# Substitutions in a nanobody against a Pantoea DUF7480 protein

The target is a DUF7480 domain-containing protein from Pantoea, and the sequence used here may be just one domain of it. The site is a face of β-strands with adjoining loops and a little helix.

Target sequence: MISTLLLSGCPGTRDRIPSTEKADVILQKNEVCVRVQPHDDEKLEAISIYPLSQSEGRTTRFFSPMVSVNATTCLPNNGFDYEDNIAYHYSVKLTSAKKQSAQQWPFSREFEVEFRVKKSDGKMQIETLVPQR

Starting nanobody (VHH): EVQLLESGGGEVQPGGSLRLSCAASGFTFSSYYMHWYRQAPGKQREWVSTIDDGGTTYYAESVKGRFTISRDNAKNTLYLQMSSLRAEDTAVYYCARSVRLFSDPDVWGQGTLVTVKP

The predicted pose of the binder on its target:
């Protein structure tokens, strides 16, 4: 029975912690630009942005239907207001609808990047943070 | 032994309401992100709603304002209150859990059928 193979794979184990991948962050036209490389049929399902010092500035958006993305175009952040000298955590979820419908774990990948925003004289600058801090 | 069991599906007229329940067992319910997904005939499974371990809620645009997700950690139960139902809401609805907001669900329920009669 083909359905029994889906149960024998991975779901339900308490030791299964999905890994995260690094997103690319750059400054483009004086704005934060985050990029990720999709695989196969992966599309953007969600973005979350929050300041590292406080969770109250958190913005999370889910996309339904999911949105096509590529590694050369900035992800939508819908006008998130970055503050001067604040470090942020930016998370991205890409999801394969084919794998999800077939219950083939894993069917999504999570990306993240941490960076500090600085603003001076109308100019924005980005400092990517290294995890060793 | 980890299980999710949906109930509350059935037939309803357009504009009607239904409340789905998902009974959880075999794990510490309050520690997990909980989700509703649905799959209409001939379509791919799609995300509907999520509630995090602190009670913050998220909704797909197609259901925002009509559906309400909630949880009762004392009863280990997840709910989906559906209102203003439409024909396009006809689907099998699945309960799911995940360890993080953006991680894949690792446990799914069997599903419960909701049919909105034209």
């Amino acid at each position: 029975m083909i359905s029994t193979l889906l149960l024998s794979g991975c779901p339900g184990t308490r030791d299964r912690i999905p890994s995260t991948e690094k997103a690319d962050v750059i400054l483009q036209k004086n704005e934060v630009c985050v990029r990720v490389q999709p695989h196969d049929d992966e599309k953007l399902e969600a973005i979350s942005i929050y300041p590292l010092s406080q969770s109250e500035g958190r913005t999370t958006r889910f996309f339904s239907p999911m949105v096509s993305v590529n590694a050369t175009t900035c992800l939508p952040n819908n006008g998130f207001d970055y503050e001067d000298n604040i470090a942020y955590h930016y998370s991205v979820k890409l999801t394969s609808a084919k794998k999800q419908s077939a219950q083939q774990w894993p069917f999504s990948r999570e990306f993240e990047v941490e960076f500090r925003v600085k603003k001076s004289d109308g100019k924005m600058q980005i400092e990517t943070l290294v995890p060793q801090r | 032994e980890v299980q999710l069991l949906e109930s509350g599906g059935g037939e309803v007229q357009p504009g009607g309401s239904l409340r789905l329940s998902c009974a959880a067992s075999g794990f510490t319910f309050s520690s997990y992100y909980m989700h509703w997904y649905r799959q209409a005939p001939g379509k791919q499974r799609e995300w509907v709603s999520t509630i995090d371990d602190g009670g913050t809620t998220y909704y797909a645009e197609s259901v925002k304002g009509r559906f309400t997700i909630s949880r009762d950690n004392a009863k280990n139960t997840l709910y989906l209150q559906m209102s203003s139902l439409r024909a396009e809401d006809t689907a099998v609805y699945y309960c799911a859990r995940s360890v993080r907001l953006f991680s894949d669900p690792d446990v799914w329920g069997q599903g419960t059928l909701v049919t909105v009669k034209p």

Numbering is sequential along each chain, not an antibody scheme. The nanobody meets the site mostly through CDR3, helped by CDR2 and the framework. Each candidate is made from the best design so far, the incumbent, and compared with it. All structures and outcomes here come from computational prediction, not from an assay.

## 1. R100→P

R100, in the binder's CDR3, forms a salt bridge with target E110 and a hydrogen bond to the backbone of target P18. With proline there, the candidate scores far below the starting design. No reliable binding pose emerges, plausibly because proline can make neither interaction and also restricts the loop.

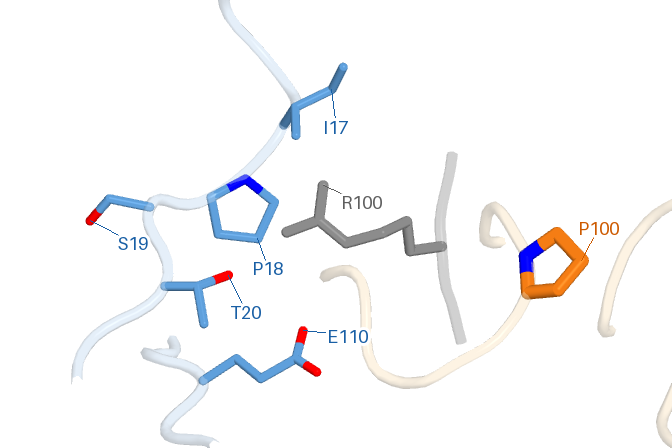
R100→P, with the old side chain in gray, the new one in orange, and target residues, including P18 and E110, in blue. In every panel, a dashed line is a polar contact in that particular model; only those that persist from model to model count as bonds in the text.

## 2. F102→L

CDR3 residue F102 rests on the target's strands, against A46, I47, S48, T60, S91, V92, K93 and E110. Leucine is expected to enhance affinity, and this candidate becomes the incumbent. L102 keeps all those contacts except I47 and T60. A smaller, more flexible hydrophobic side chain may fit more comfortably, though the contacts alone don't explain the gain.

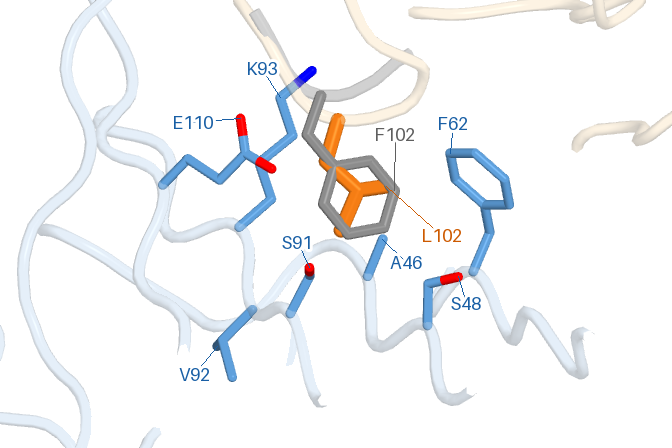
F102→L among target A46, S48, F62, S91, V92, K93 and E110.

## 3. R100→F

Phenylalanine replaces the arginine that links CDR3 to target P18 and E110. Predicted binding is sharply reduced, and the nanobody cannot be placed with confidence. Bulk apparently does not stand in for arginine's charge and hydrogen-bond donors.

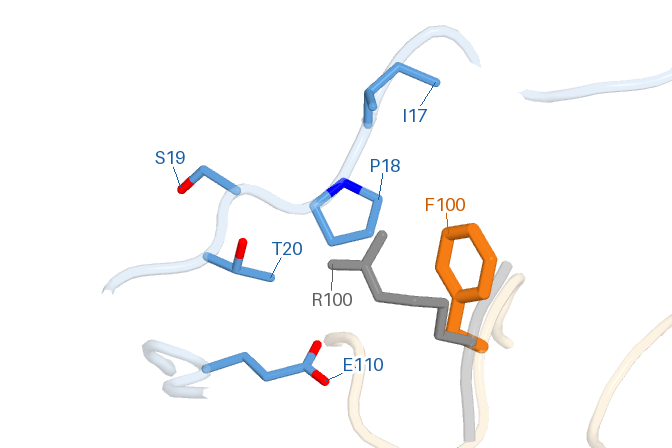
R100→F beside target I17 to T20 and E110.

## 4. L102→N

The binder's L102, lying against target A46, S48, S91, V92, K93 and E110, becomes asparagine. This scores far below the incumbent and yields no convincing pose. The two residues are similar in size, so the likely problem is burying a polar amide where a hydrophobic group sat.

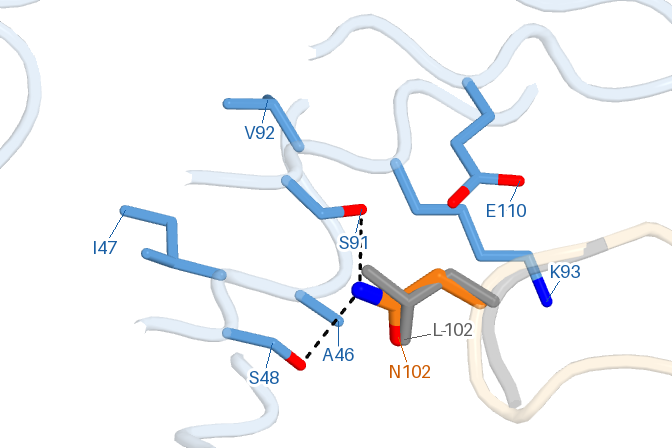
L102→N with target A46 to S48, S91 to K93 and E110.

## 5. D104→L

CDR3 residue D104 nestles against the target's W105 to S108 segment, hydrogen bonding to the backbone of F107 and S108 and to the S108 side chain. Leucine is expected to reduce affinity greatly. The resulting pose is too uncertain to read, but a hydrocarbon side chain cannot accept those bonds, which probably accounts for the loss.

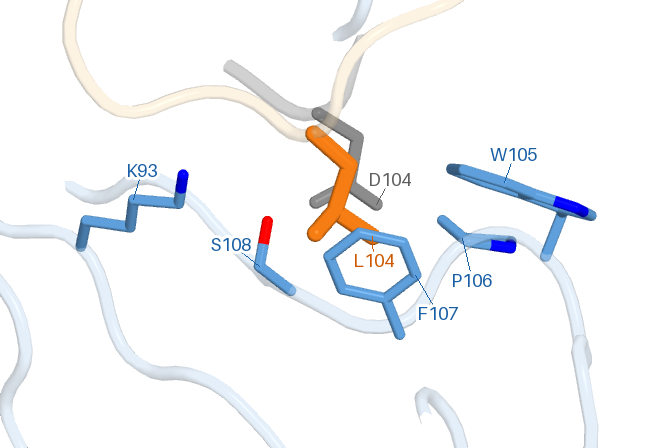
D104→L laid onto the earlier design's pose, near target K93 and W105 to S108.

## 6. R97→N

At the base of CDR3, R97 forms a salt bridge with target D15 in the incumbent. Asparagine reduces predicted binding. N97 has no lasting contact, and binder L102 leaves target A46. New backbone hydrogen bonds, from binder W47 to target S64 and binder S103 to target K93, seem not to make up for these losses.

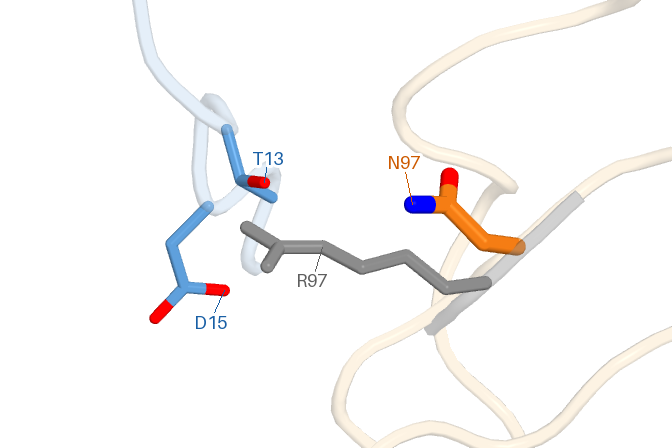
R97→N near target T13 and D15.

## 7. S103→K/D104→Q

In CDR3, S103 touches target P18, while D104 holds target W105 to S108. The pair of substitutions scores far below the incumbent.

K103 gains a salt bridge to target E110 and hydrogen bonds to T20 and the P18 backbone. Q104 keeps the bonds to the target backbone but loses the one to the S108 side chain. The pose shifts, and binder R100 gives up its bond to P18. Lysine may be competing for R100's partners, but either substitution could be responsible.

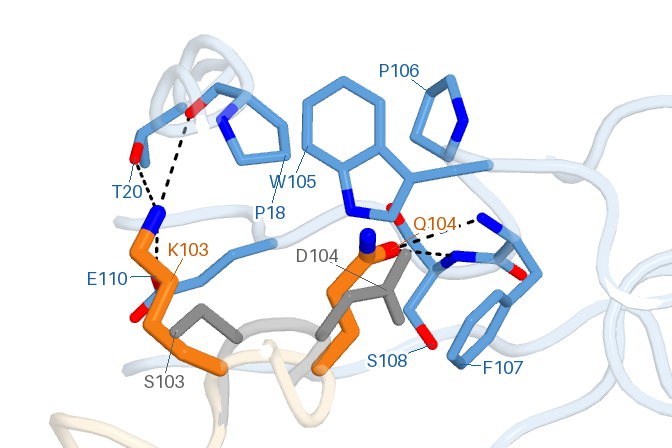
S103→K/D104→Q with target P18, T20, W105 to S108 and E110.

## 8. L102→F/D104→S

This candidate returns phenylalanine to the position facing the target's strands and shortens the aspartate that bonds to target F107 and S108. Predicted binding is reduced. F102 regains target I47 and T60, while S104 keeps the backbone bonds but not the bond to the S108 side chain. Phenylalanine alone already scores below leucine, so serine's share is unclear.

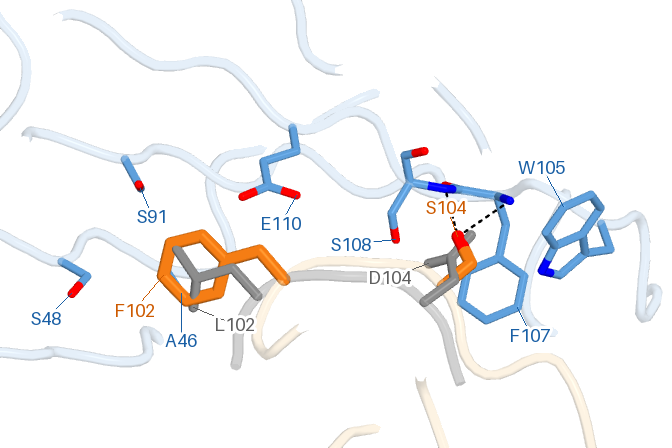
L102→F/D104→S with target A46, S48, S91, W105, F107, S108 and E110.

## 9. R100→I

Branched, nonpolar isoleucine takes the place of R100, the partner of target P18 and E110. The expected result is a large reduction in affinity. I100 makes no persistent contact, and binder L102 loses target A46, V92 and E110. This suggests that the arginine also helps seat the rest of the loop.

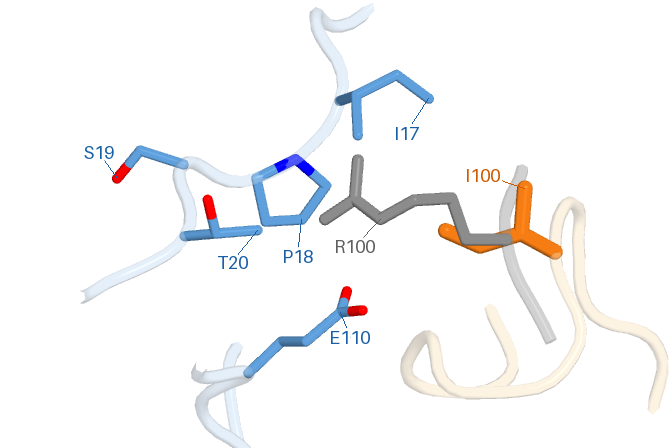
R100→I beside target P18, T20 and E110.

## 10. R100→H

Here the arginine bridging target P18 and E110 becomes histidine. The candidate scores below the incumbent. H100 finds no stable partner, and binder L102 loses the same contacts as with isoleucine. Histidine is polar, but probably too short and too seldom charged for this job.

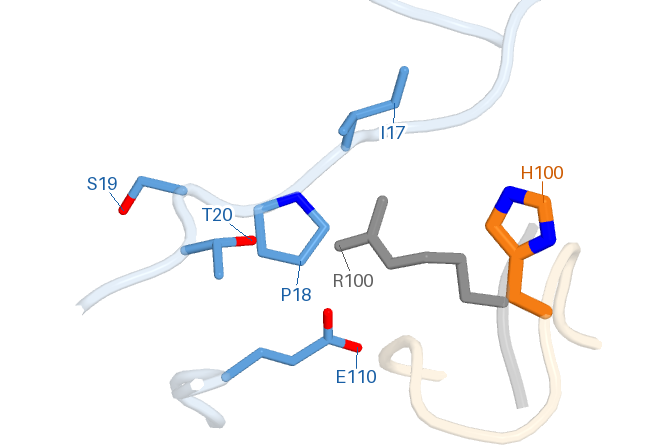
R100→H near target I17 to T20 and E110.

## 11. R100→V

Valine puts a small hydrophobic group where R100 reaches target P18 and E110. Predicted binding is reduced. V100 only grazes E110, binder L102 slips off target A46 and V92, and binder D104 leaves target P106. The missing polar links are again the likely cause, though the contacts don't show why valine costs less than isoleucine.

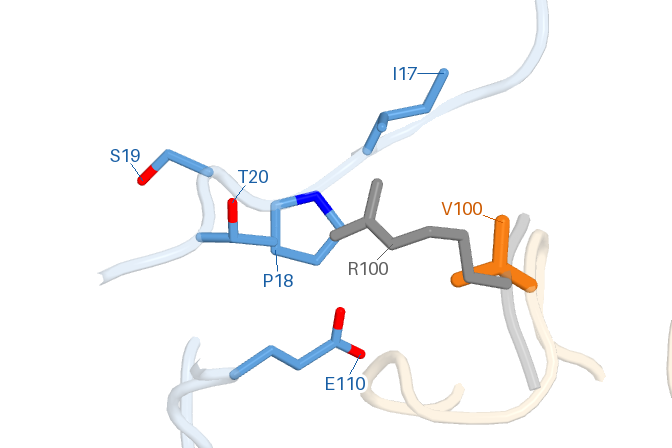
R100→V with target P18, S19 and E110.

## 12. R100→S

Serine offers a small hydroxyl in place of the charged group that engages target P18 and E110. It is expected to reduce affinity. S100 makes no consistent contact, the nanobody shifts, and binder L102 loses target A46 and S91. Hydrogen-bonding ability seems insufficient without arginine's reach and charge.

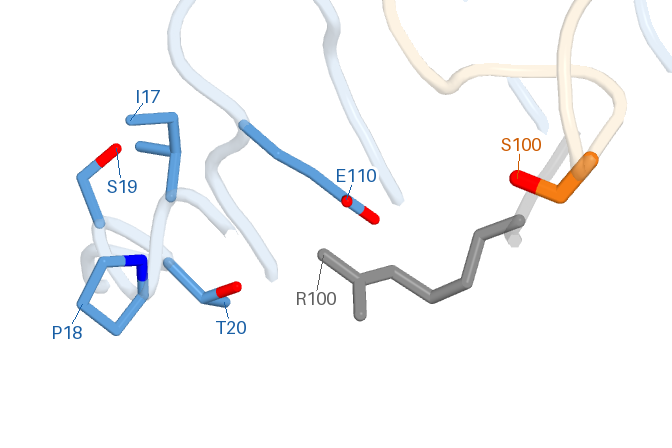
R100→S alongside target I17 to T20 and E110.

## 13. D52→Q/L102→K

D52, in CDR2, has no regular contact with the target, whereas L102 sits on its strands. Together the substitutions score far below the incumbent.

Q52 stays out of the interface, and K102 forms a salt bridge with target E110 and hydrogen bonds with S91 and K93. The pose moves, however, and binder R100 loses its bond to target P18. As in candidate 7, a new lysine near E110 may disturb the existing arrangement, although its effect is not isolated.

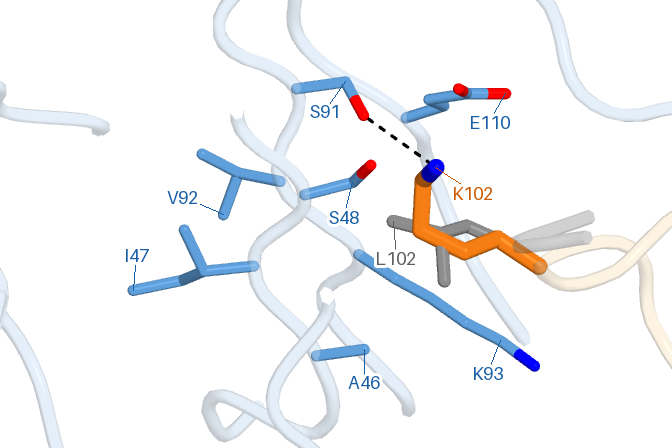
L102→K among target A46, S91, K93 and E110.

## 14. Y58→L/R97→Y

Y58, in CDR2, leans on target T60 and F62, and binder R97 pairs with target D15. Predicted binding is essentially unchanged, so the incumbent stays. L58 keeps only T60, and Y97 has no steady partner. New contacts, of binder L101 with target R58 and binder D106 with target W105, may offset the losses.

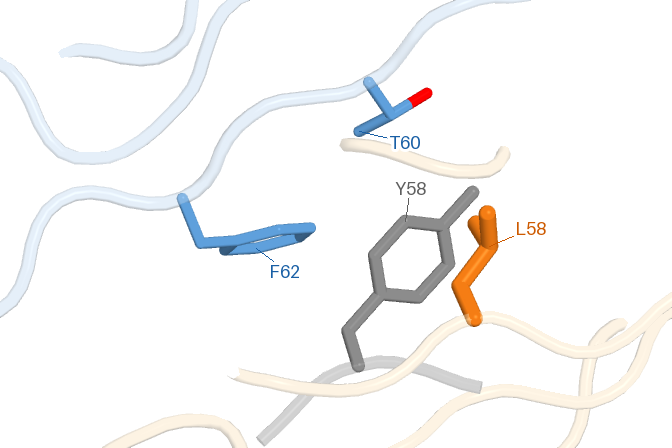
Y58→L beside target T60 and F62.

## 15. Y32→D/D104→P

Y32, in CDR1, touches and hydrogen bonds to target D15, while binder D104 grips target W105 to S108. This pair is expected to reduce affinity severely. In a shifted pose, D32 is disengaged and P104 touches only target P18. Proline cannot reproduce aspartate's hydrogen bonds, and D32 may be repelled by D15, so both could contribute.

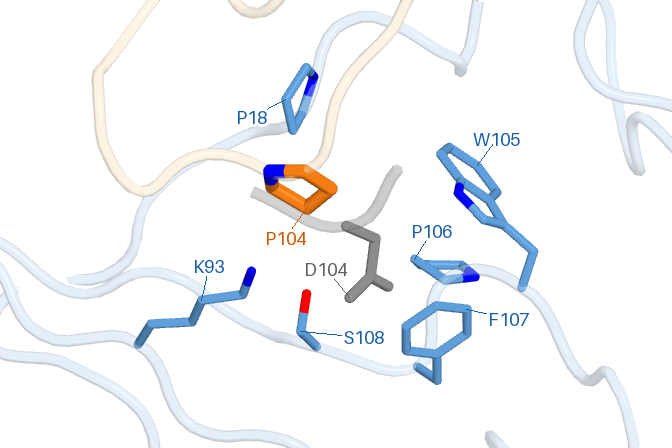
D104→P with target P18, K93 and W105 to S108.

## 16. Y58→L/D106→E

Binder Y58 contacts target T60 and F62, and D106, in CDR3, sits close to the similarly charged target D15. Predicted binding is improved, and both substitutions join L102 in the new incumbent.

L58 keeps T60, and E106 lies against target W105. As the pose adjusts, framework Y37 hydrogen bonds to target K93, binder L101 reaches target R58, and binder L102 adds target F62. The longer glutamate may ease repulsion from D15 while covering the tryptophan, but neither substitution is tested alone.

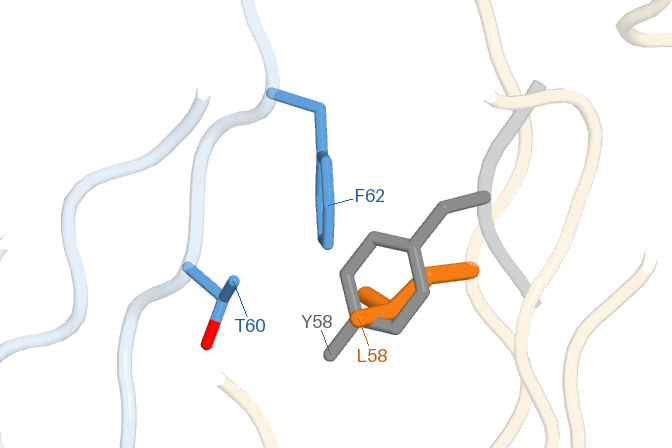
Y58→L with target T60 and F62.

## 17. L58→Y/E106→Q

Binder L58, on target T60, reverts to tyrosine, and binder E106, on target W105, becomes a neutral amide. The candidate scores below the incumbent. Y58 recovers target F62, and Q106 adds target D15 and R16, but the pose shifts. Binder Y37 loses target K93, and binder L101 and L102 lose target R58 and I47, respectively. Those contacts may matter more than the ones gained.

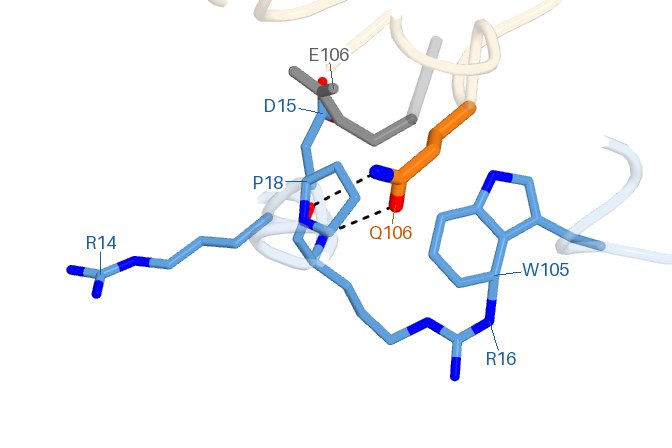
E106→Q near target R14, D15, R16, P18 and W105.

## 18. L102→F/E106→D

Two CDR3 residues revert: L102 on the target's strands and E106 against target W105. Predicted binding is greatly reduced. F102 touches the same residues as leucine, D106 trades W105 for a hydrogen bond to target T13, and the altered pose lacks the bond from binder Y37 to target K93. This fits the earlier preference for leucine, though the cost cannot be divided between the substitutions.

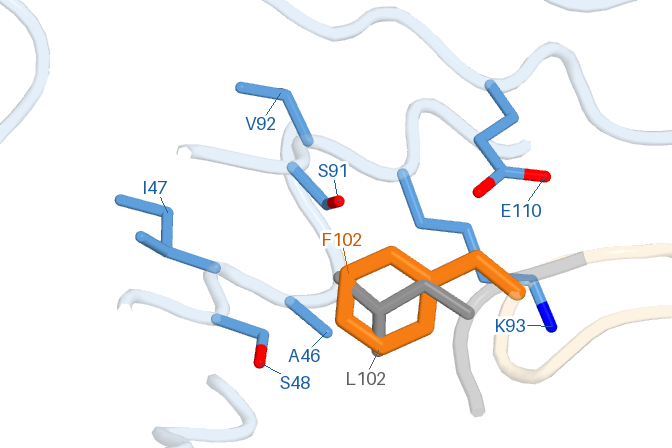
L102→F among target A46 to S48, S91 to K93 and E110.

## What the target wants from a binder

The best design is candidate 16, carrying Y58→L/F102→L/D106→E. It scores far above the start, and its interface is predicted with moderate confidence.

Final sequence: EVQLLESGGGEVQPGGSLRLSCAASGFTFSSYYMHWYRQAPGKQREWVSTIDDGGTTLYAESVKGRFTISRDNAKNTLYLQMSSLRAEDTAVYYCARSVRLLSDPEVWGQGTLVTVKP

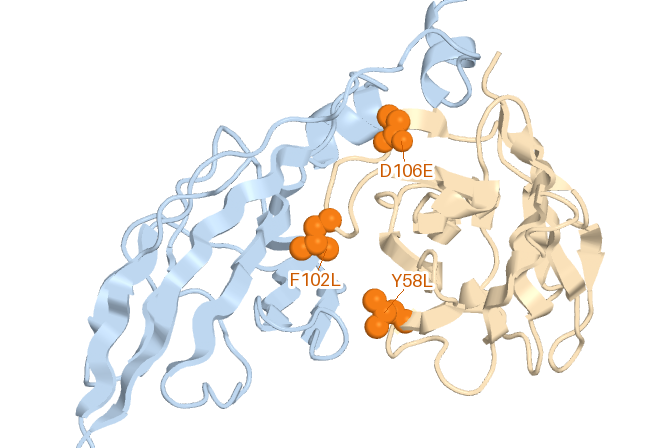
The whole final complex, with the target in pale blue, the binder in pale orange, and side chains that differ from the start as orange spheres.

The predictions favor an interface carried by three CDR3 positions. At 100 they favor arginine, which reaches both target E110 and the P18 backbone and scores above every replacement tried. At 102 they favor a compact hydrophobic side chain on the strands, with leucine ahead of phenylalanine. At 104 they favor aspartate, which hydrogen bonds into target W105 to S108, although only leucine is tested there as a lone substitution. Around this core, binder L58 and E106 are favored as a pair.

The predictions disfavor polar residues at binder position 102, nonpolar ones at 104, and asparagine at 97. Both candidates that bring an extra lysine to target E110 also score poorly despite a new salt bridge. Added contacts appear to count for little when they unseat the loop's existing anchors.